The target is a VRR-NUC domain-containing protein from Methylorubrum.

Target sequence: MRAPGSTSRRTGARKLAGAVPMRESAIQAAVVQHWRLFGQPHTLVAAIPNEAAKGQPGLTKGLPDLLVIGGRVRIAFLELKTPNGSLSFEQKLFRNLCAFVGIECVAAYGRDEPIAVLEGWGILRPNLNGPVR

Starting nanobody, numbered sequentially rather than by an antibody scheme: QVQLQESGGGSVQAGGSLKLSCAASGRTSSIEDMGWFRQAPGQDREFVATIFRDGDTQYADSVKGRFTISRDNAKNTGYLQMNSLKPEDTAVYYCAAVARGSRNYYGRIAYWGQGTQVTVSS

Predicted complex (target, then binder):
């Protein structure tokens, strides 16, 4: 499910954040770097090497981009998508399997949703500019 | 929360048909996917079929071509049409629903019905 209204900022001659679409690999790198800077103690956010492992024995279609350990989830998976991306059939199957066995598996779209998910899971320190201090 | 109630189970001769229903109540707007599992005596619960909100389906190999899963999103009800039934289809059939959590991107929660008995006699 994609966020509504995400395309309305692409008008005019000015440089837009969406003028050069952020690839999934760039989103992944940004999310991992954000965790390195703001991660809670005793947490892990690590890439699952899917594309580099093509042709390897035991490769499983639909594996998410990130393995997450710690916080409120103990172990979870995070699939990263560009704002216009969608889950493949295999990715939907993996997410359903996780739900049935009680493991969190979330698809997050764009740059900000993955961060919000990790914050809600207790993987990242709270935003210092939050509602009340 | 989501509650699920199965109906339509019963006894049938081999080669017969049954249609199971699964009515959802509670926070039904959070439901994304619906599915069916089954458990025969002495065996682990096994996957039967899933239907996603967008209409994509998945079936276990043992039922493909014989069973059809469907859903009516307006009625928050899932269905499993079971044709060409075999004695090995005898099991308790459980409806399952996968729903969004109470907060955005909190993940997905599976809810289960109480089960309905399907018995196929040779």
């Amino acid at each position: 499910m994609r966020a509504p209204g995400s395309t309305s900022r692409r008008t005019g001659a000015r440089k837009l954040a969406g003028a050069v679409p952020m690839r999934e690999s760039a989103i992944q790198a940004a999310v991992v770097q954000h965790w390195r800077l703001f991660g809670q103690p005793h947490t892990l956010v690590a890439a699952i090497p899917n594309e580099a492992a093509k042709g390897q024995p035991g490769l499983t279609k639909g594996l998410p981009d990130l393995l997450v350990i710690g916080g409120r989830v103990r172990i979870a998976f995070l699939e990263l998508k560009t704002p216009n991306g969608s889950l493949s059939f295999e990715q939907k199957l993996f997410r359903n399997l996780c739900a049935f066995v009680g493991i969190e598996c979330v698809a997050a779209y764009g740059r900000d949703e993955p961060i919000a998910v990790l914050e809600g899971w207790g993987i990242l320190r709270p935003n210092l500019n939050g509602p009340v201090r | 929360q989501v509650q699920l109630q199965e109906s339509g189970g019963g006894s049938v001769q081999a080669g017969g048909s049954l249609k199971l229903s699964c009515a959802a109540s509670g926070r039904t707007s959070s439901i994304e996917d619906m599915g069916w599992f089954r458990q025969a005596p002495g065996q682990d619960r096994e996957f039967v079929a899933t239907i996603f909100r967008d209409g994509d389906t998945q079936y276990a190999d043992s039922v493909k071509g014989r069973f059809t899963i469907s859903r009516d999103n307006a009625k928050n009800t899932g269905y499993l049409q079971m044709n060409s039934l075999k004695p090995e289809d005898t099991a308790v059939y459980y409806c399952a629903a996968v729903a969004r959590g109470s907060r955005n991107y909190y993940g997905r929660i599976a809810y289960w019905g109480q089960g309905t008995q399907v018995t196929v006699s040779s």

All structures and binding effects described here are computed predictions rather than measurements.

Does the p.Gly107Leu candidate gain or lose affinity relative to the starting sequence?

Prediction: It loses a great deal. The binder's Gly107, in CDR3, only grazes target Glu104 and Val106, and the leucine candidate cannot be placed reliably on the target. A bulky, branched side chain may not fit where glycine sits.

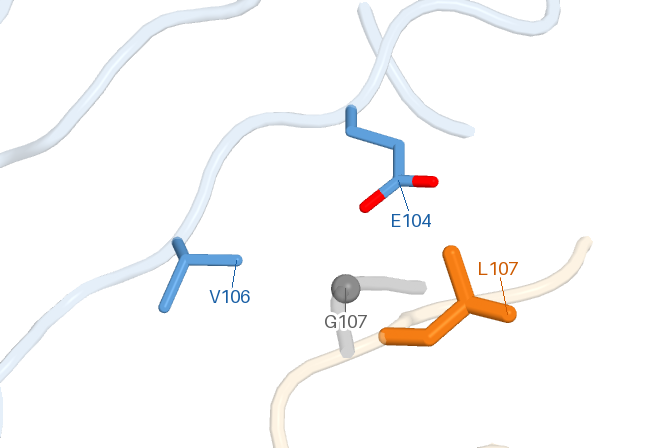
The p.Gly107Leu site beside target Glu104 and Val106, with the old residue gray, the new one orange and target residues blue. The close-ups each come from a single predicted structure, whose polar contacts are dashed; the text goes by what most predictions agree on, which may be fewer bonds.

Would you label p.Asp54Trp a gain, a loss or neutral for binding?

Prediction: A large loss. In the parent sequence, Asp54 of CDR2 forms a salt bridge with target Lys92. Tryptophan removes the negative charge and adds bulk, either of which could explain why no dependable binding mode emerges.

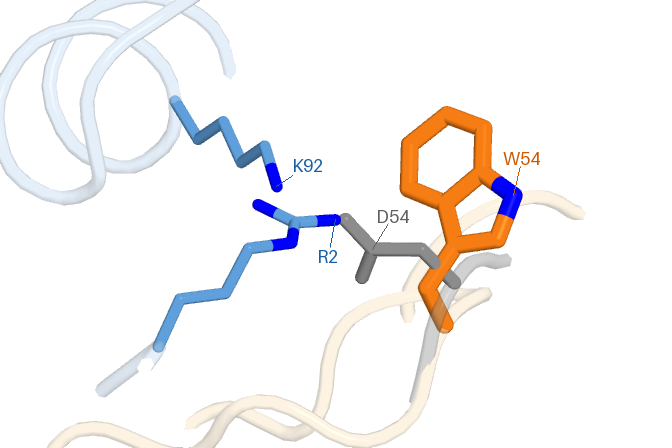
The p.Asp54Trp site with target Arg2 and Lys92.

If we introduce p.Phe52Gln and p.Thr57Val, does binding go down?

Prediction: Yes, it drops sharply, and the candidate's placement is uncertain. The binder's Phe52 lies against target Phe89, Lys92, Leu93 and Asn96, while its CDR2 neighbor Thr57 just brushes Phe89. Losing the aromatic ring seems the likelier cause, though the mutations are not tested separately.

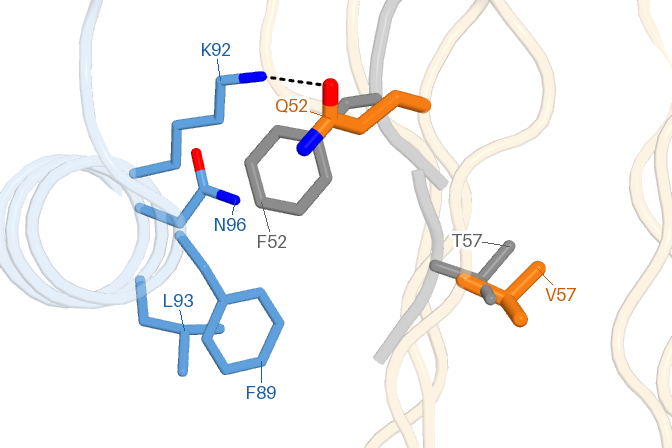
The p.Phe52Gln and p.Thr57Val sites with target Phe89, Lys92, Leu93 and Asn96.

Do p.Ala96Gln and p.Val98Ile together push affinity up or down?

Prediction: Down. In the parent's CDR3, Ala96 touches target Phe100, and Val98 touches Ala99 and Phe100. The candidate has no trustworthy docked structure. A long, polar glutamine may suit this hydrophobic patch poorly, but the result cannot be assigned to either mutation.

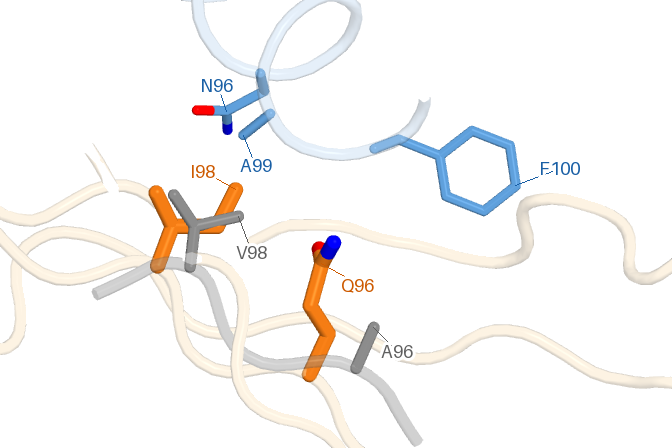
The p.Ala96Gln and p.Val98Ile sites with target Asn96, Ala99 and Phe100.

Can you tell whether the candidate with p.Phe52Trp and p.Tyr105His loses or gains affinity?

Prediction: It loses heavily, with no clear way of sitting on the target. Tryptophan keeps binder position 52 aromatic but may be too large for the space around target Phe89 and Leu93. The other replaced residue, Tyr105 in CDR3, only skims target Glu113.

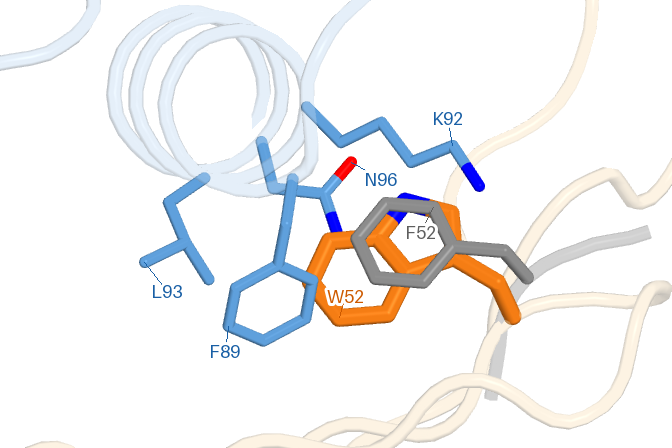
The p.Phe52Trp site with target Phe89, Lys92, Leu93 and Asn96.

Which label fits p.Tyr105Ala: gain, loss or neutral?

Prediction: Neutral, so the parent sequence stays. The binder's faint contact with target Glu113 disappears, and alanine makes no lasting contact of its own. This tyrosine apparently contributes little here, which casts more suspicion on Trp52 in the previous candidate.

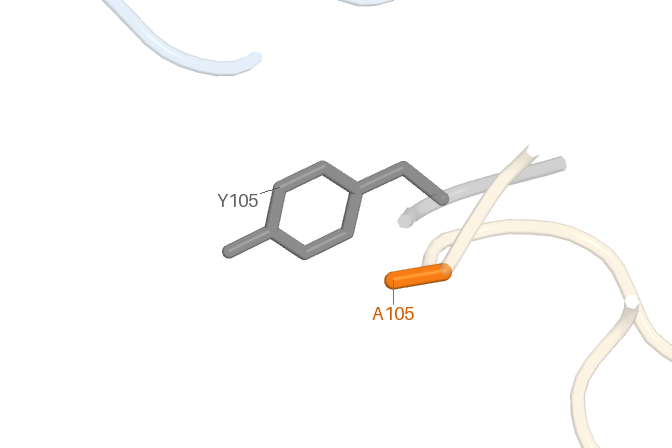
The p.Tyr105Ala site, with the old binder laid onto the new pose and no target residue near enough to draw.

So if we combine p.Phe52Gln, p.Gln58Val and p.Arg108Phe, does binding drop?

Prediction: Yes, steeply. In the parent, CDR2 residues Phe52 and Gln58 both cover target Phe89 and Leu93, and Arg108 in CDR3 rests against target Arg95. Phenylalanine would remove that meeting of positive charges, but the candidate cannot be docked convincingly. Any benefit may be hidden by the loss of Phe52.

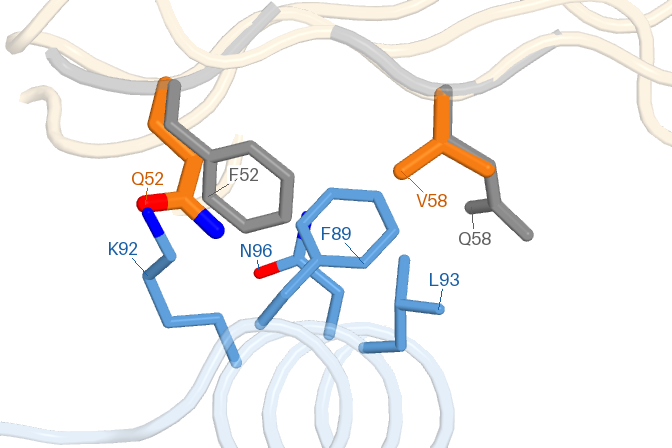
The p.Phe52Gln and p.Gln58Val sites, laid onto the parent's pose, with target Phe89, Lys92, Leu93 and Asn96.

In your opinion, which way do p.Val98Ile and p.Ala110Pro move affinity?

Prediction: Up, and this candidate becomes the parent sequence. The binder's Ile98 keeps valine's contacts with target Ala99 and Phe100 and also reaches Asn96. Pro110, also in CDR3, adds Ala99 to alanine's contact with Phe100. The binder shifts, and its Arg108 gains a hydrogen bond to target Asn96. Slightly larger nonpolar side chains seem to fill this patch better, although the two mutations share the credit.

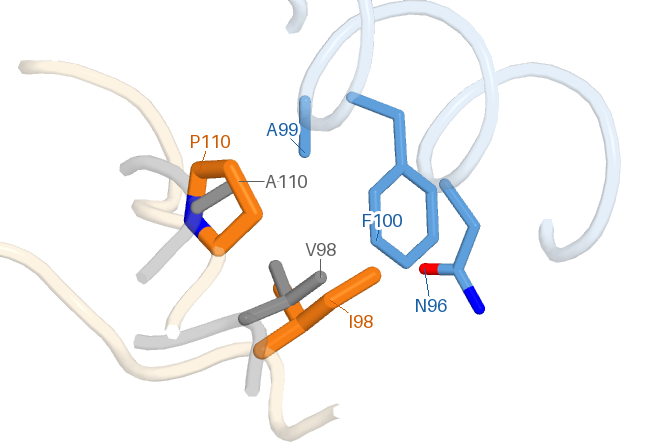
The p.Val98Ile and p.Ala110Pro sites with target Asn96, Ala99 and Phe100.

Relative to this parent, is affinity gained or lost with p.Asp33Pro, p.Thr50Ser and p.Gly107Ser?

Prediction: Much is lost, and the modelled complex is unreliable. The parent's Asp33, in CDR1, hydrogen-bonds to target Asn96, which Thr50 of CDR2 lightly touches, and its Gly107 backbone bonds to target Glu104. Proline cannot replace the aspartate's bond and restricts the backbone, making it a plausible culprit.

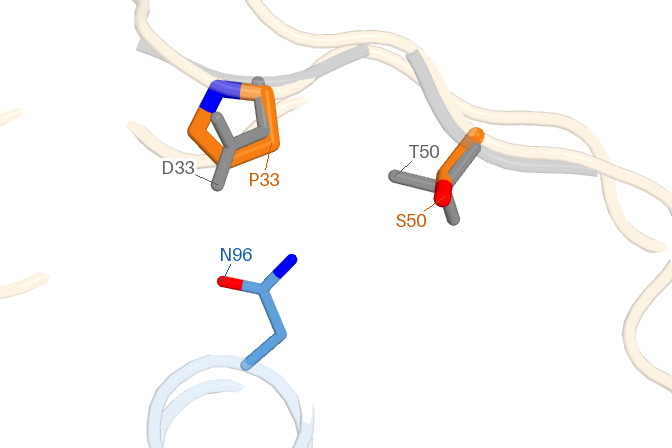
The p.Asp33Pro and p.Thr50Ser sites, laid onto the parent's pose, with target Asn96.

How would you label p.Asp33Glu with p.Pro110Ser?

Prediction: A large loss, with no well-defined binding position. Glutamate keeps the charge of the binder's Asp33 but may be too long for its bond to target Asn96. Serine puts a small polar group where Pro110 covers target Ala99 and Phe100. Either change could be responsible.

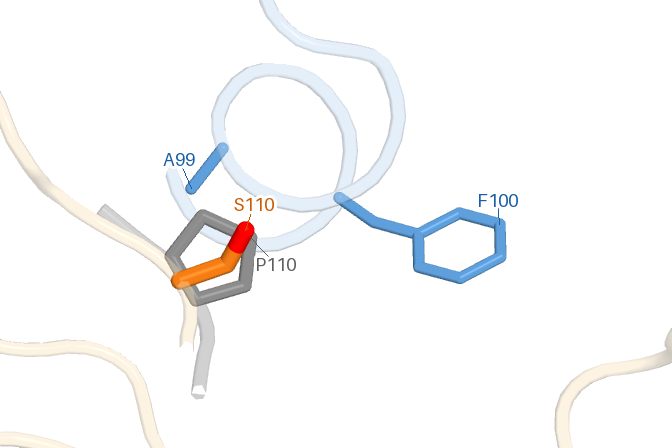
The p.Pro110Ser site with target Ala99 and Phe100.

If we introduce p.Asp54Trp and p.Arg108Tyr, does binding fall?

Prediction: Yes, a long way, leaving the binder's placement unresolved. The mutations remove Asp54, which pairs with target Lys92, and Arg108, which meets target Arg95 and Asn96. Since p.Asp54Trp is already very damaging alone in the starting sequence, we learn little about the tyrosine.

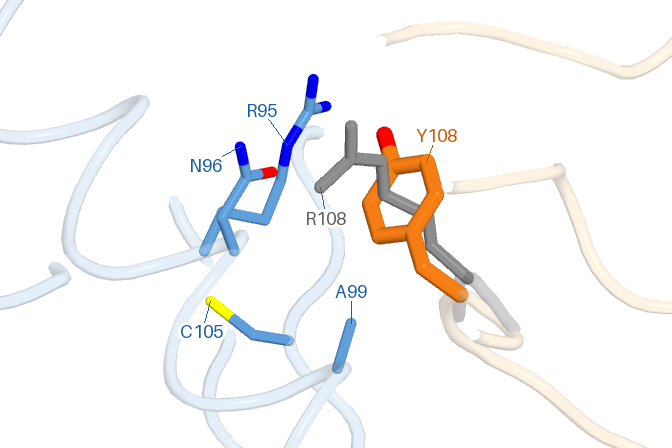
The p.Arg108Tyr site, laid onto the parent's pose, with target Arg95, Asn96, Ala99 and Cys105.

Do you expect p.Thr50Ser, p.Tyr105His and p.Tyr106Leu to push affinity up or down?

Prediction: Down. In this parent, Tyr105 lies against target Glu113 and Val117, and its backbone bonds to Trp121. The binder's Tyr106 contacts target Arg72, Gly120 and Trp121, hydrogen-bonding to the Gly120 backbone. After mutation, Ser50 and His105 hold no stable contact, and Leu106 merely brushes target Glu104. Losing the broad aromatic contacts of CDR3 probably matters.

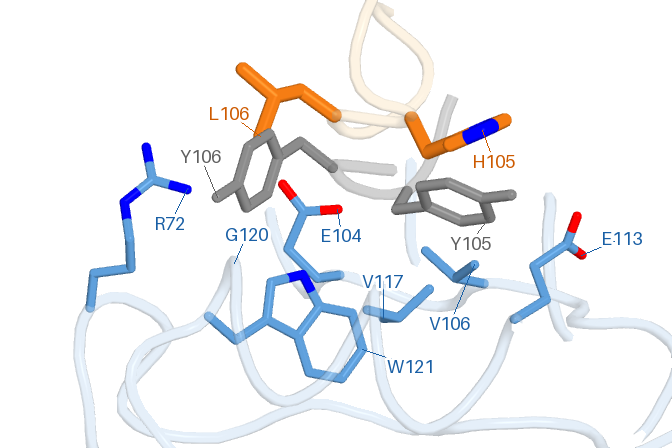
The p.Tyr105His and p.Tyr106Leu sites with target Arg72, Glu104, Val106, Glu113, Val117, Gly120 and Trp121.

Does p.Gly107Ser on its own lose or gain affinity?

Prediction: It gains, and joins the parent sequence. The binder's Ser107 hydrogen-bonds to target Glu104, which glycine could reach only through its backbone, and the neighboring Tyr106 settles against target Val106, Glu113 and Val117. A small hydroxyl side chain appears to suit a spot where leucine does not. The earlier loss involving this serine therefore probably comes from its companion mutations.

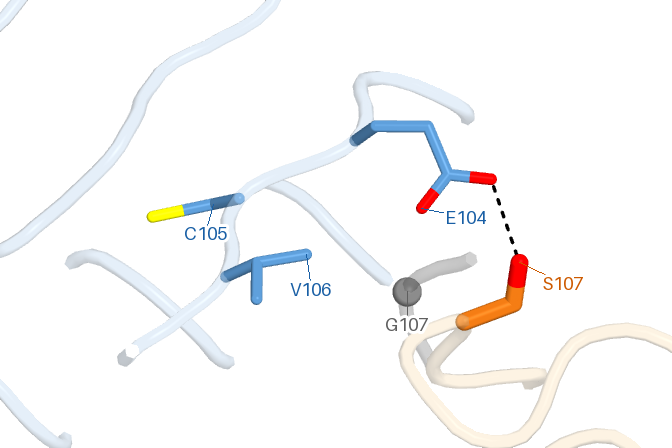
The p.Gly107Ser site with target Glu104, Cys105 and Val106.

Is the combination of p.Gln58Tyr, p.Arg103Leu and p.Tyr106Phe a gain, a loss or neutral?

Prediction: A gain, and all three are carried forward. Like glutamine, the binder's Tyr58 meets target Phe89 and Leu93, but its ring may match them better. Phe106 keeps the nonpolar target partners Val106 and Val117 while leaving Glu113. Binder position 103, in CDR3, has no persistent contact before or after. Elsewhere, the binder's Phe52 picks up contact with target Asn96, while Arg108 loses its hydrogen bond there. No single mutation can claim the improvement.

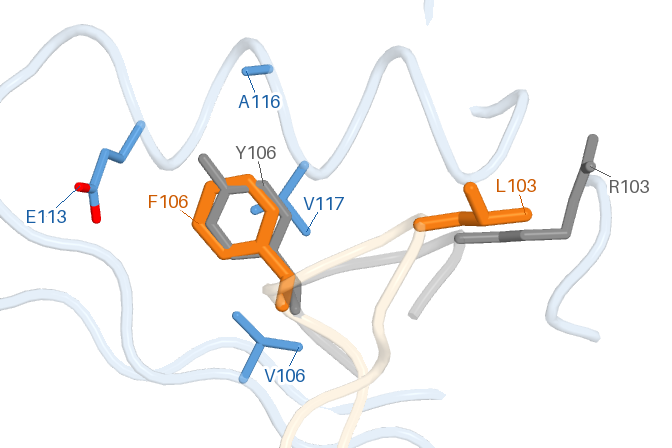
The p.Tyr106Phe and p.Arg103Leu sites with target Val106, Glu113, Ala116 and Val117.

So if we make p.Tyr58Gln, p.Ile98Val and p.Ser107Gly, does binding go down?

Prediction: Yes, markedly. Each mutation restores a starting residue. The binder's Gln58 still meets target Phe89 and Leu93, but Val98 no longer reaches Asn96. Ser107 only grazes target Glu104 in this parent, and glycine grazes Glu104 and Val106. The binder's Arg108 even regains its bond to target Asn96, so these modest contact changes do not fully explain so large a loss.

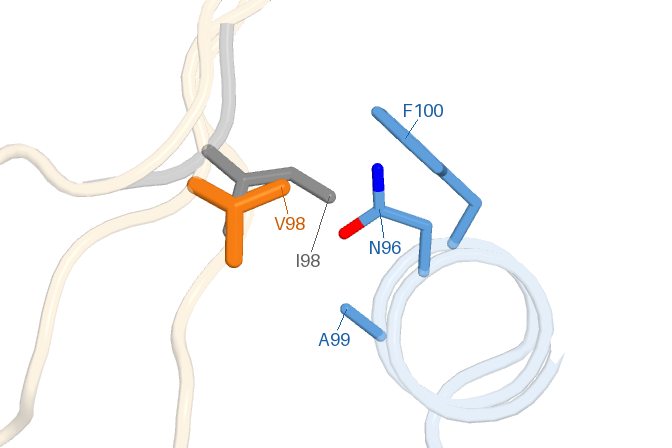
The p.Ile98Val site with target Asn96, Ala99 and Phe100.

What is your view of p.Ile109Thr: does affinity move up or down?

Prediction: Down. Neither isoleucine nor threonine at this CDR3 position keeps in touch with the target, so the contacts offer no explanation. Isoleucine might help support the loop's shape.

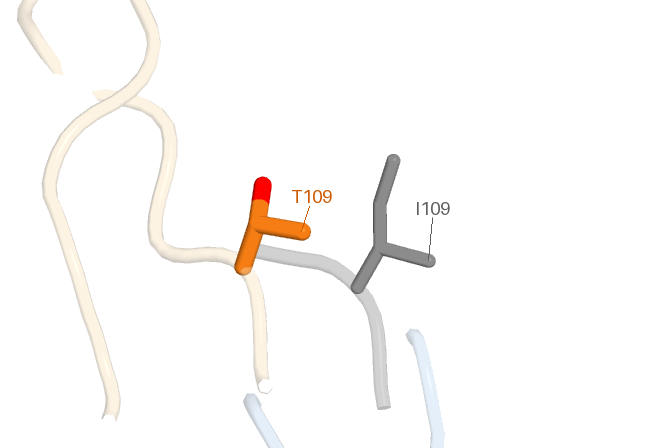
The p.Ile109Thr site, with no target residue near enough to draw.

Could you say whether p.Asp33Pro, p.Phe52Glu and p.Asp56Gly together lose or gain affinity?

Prediction: They lose a great deal, and no credible binding arrangement is found. In the parent, Asp33 bonds to target Asn96, Phe52 covers the patch around target Phe89 and Leu93, and Asp56 of CDR2 touches Phe89 while forming a salt bridge with Lys92. The candidate gives up these side chains and sets a charge against a largely hydrophobic surface, so several causes are plausible.

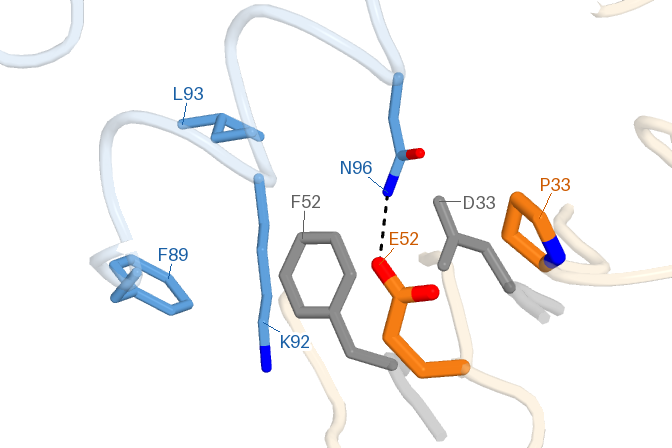
The p.Phe52Glu and p.Asp33Pro sites with target Phe89, Lys92, Leu93 and Asn96.

The best design overall carries p.Gln58Tyr, p.Val98Ile, p.Arg103Leu, p.Tyr106Phe, p.Gly107Ser and p.Ala110Pro. It is predicted to bind far better than the starting nanobody, with moderate confidence in the modelled interface.

Final sequence: QVQLQESGGGSVQAGGSLKLSCAASGRTSSIEDMGWFRQAPGQDREFVATIFRDGDTYYADSVKGRFTISRDNAKNTGYLQMNSLKPEDTAVYYCAAIARGSLNYFSRIPYWGQGTQVTVSS

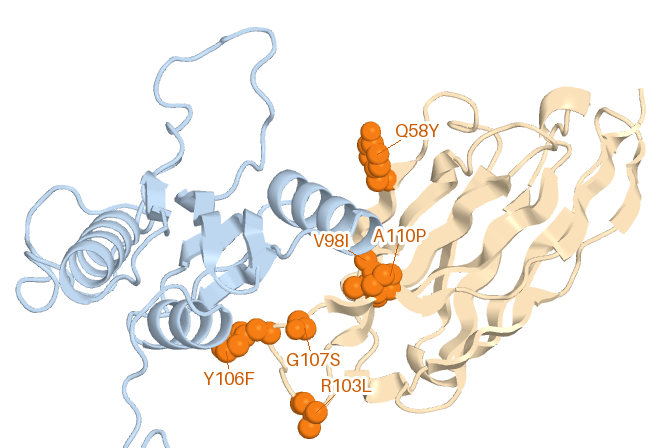
The whole final complex, with the target pale blue, the binder pale orange and side chains that differ from the start as orange spheres.

For this target, the predictions favor hydrophobic coverage of the helical surface from Phe89 to Phe100. The binder's aromatic Phe52 and Tyr58 cover target Phe89 and Leu93. Its nonpolar Ala96, Ile98 and Pro110, with framework Phe37 and Trp112, gather around target Phe100. Nearby, the binder's Phe106 lies on target Val106 and Val117, and a small serine is favored at binder position 107, beside target Glu104.

Polar partners complete the modelled interface. The binder's acidic Asp54 and Asp56 pair with target Lys92, and its Glu32 pairs with Arg95, while its Asp33 and Thr50 hydrogen-bond to target Asn96. The binder's Arg108 stays beside target Arg95 despite their like charges, and no replacement is tested alone.

The predictions disfavor leucine at binder position 107, tryptophan at 54 and threonine at 109, each unfavorable by itself. They also argue for keeping Phe52 and Asp33 and for avoiding polar side chains at binder positions 96 and 110, although that evidence comes only from combined mutations.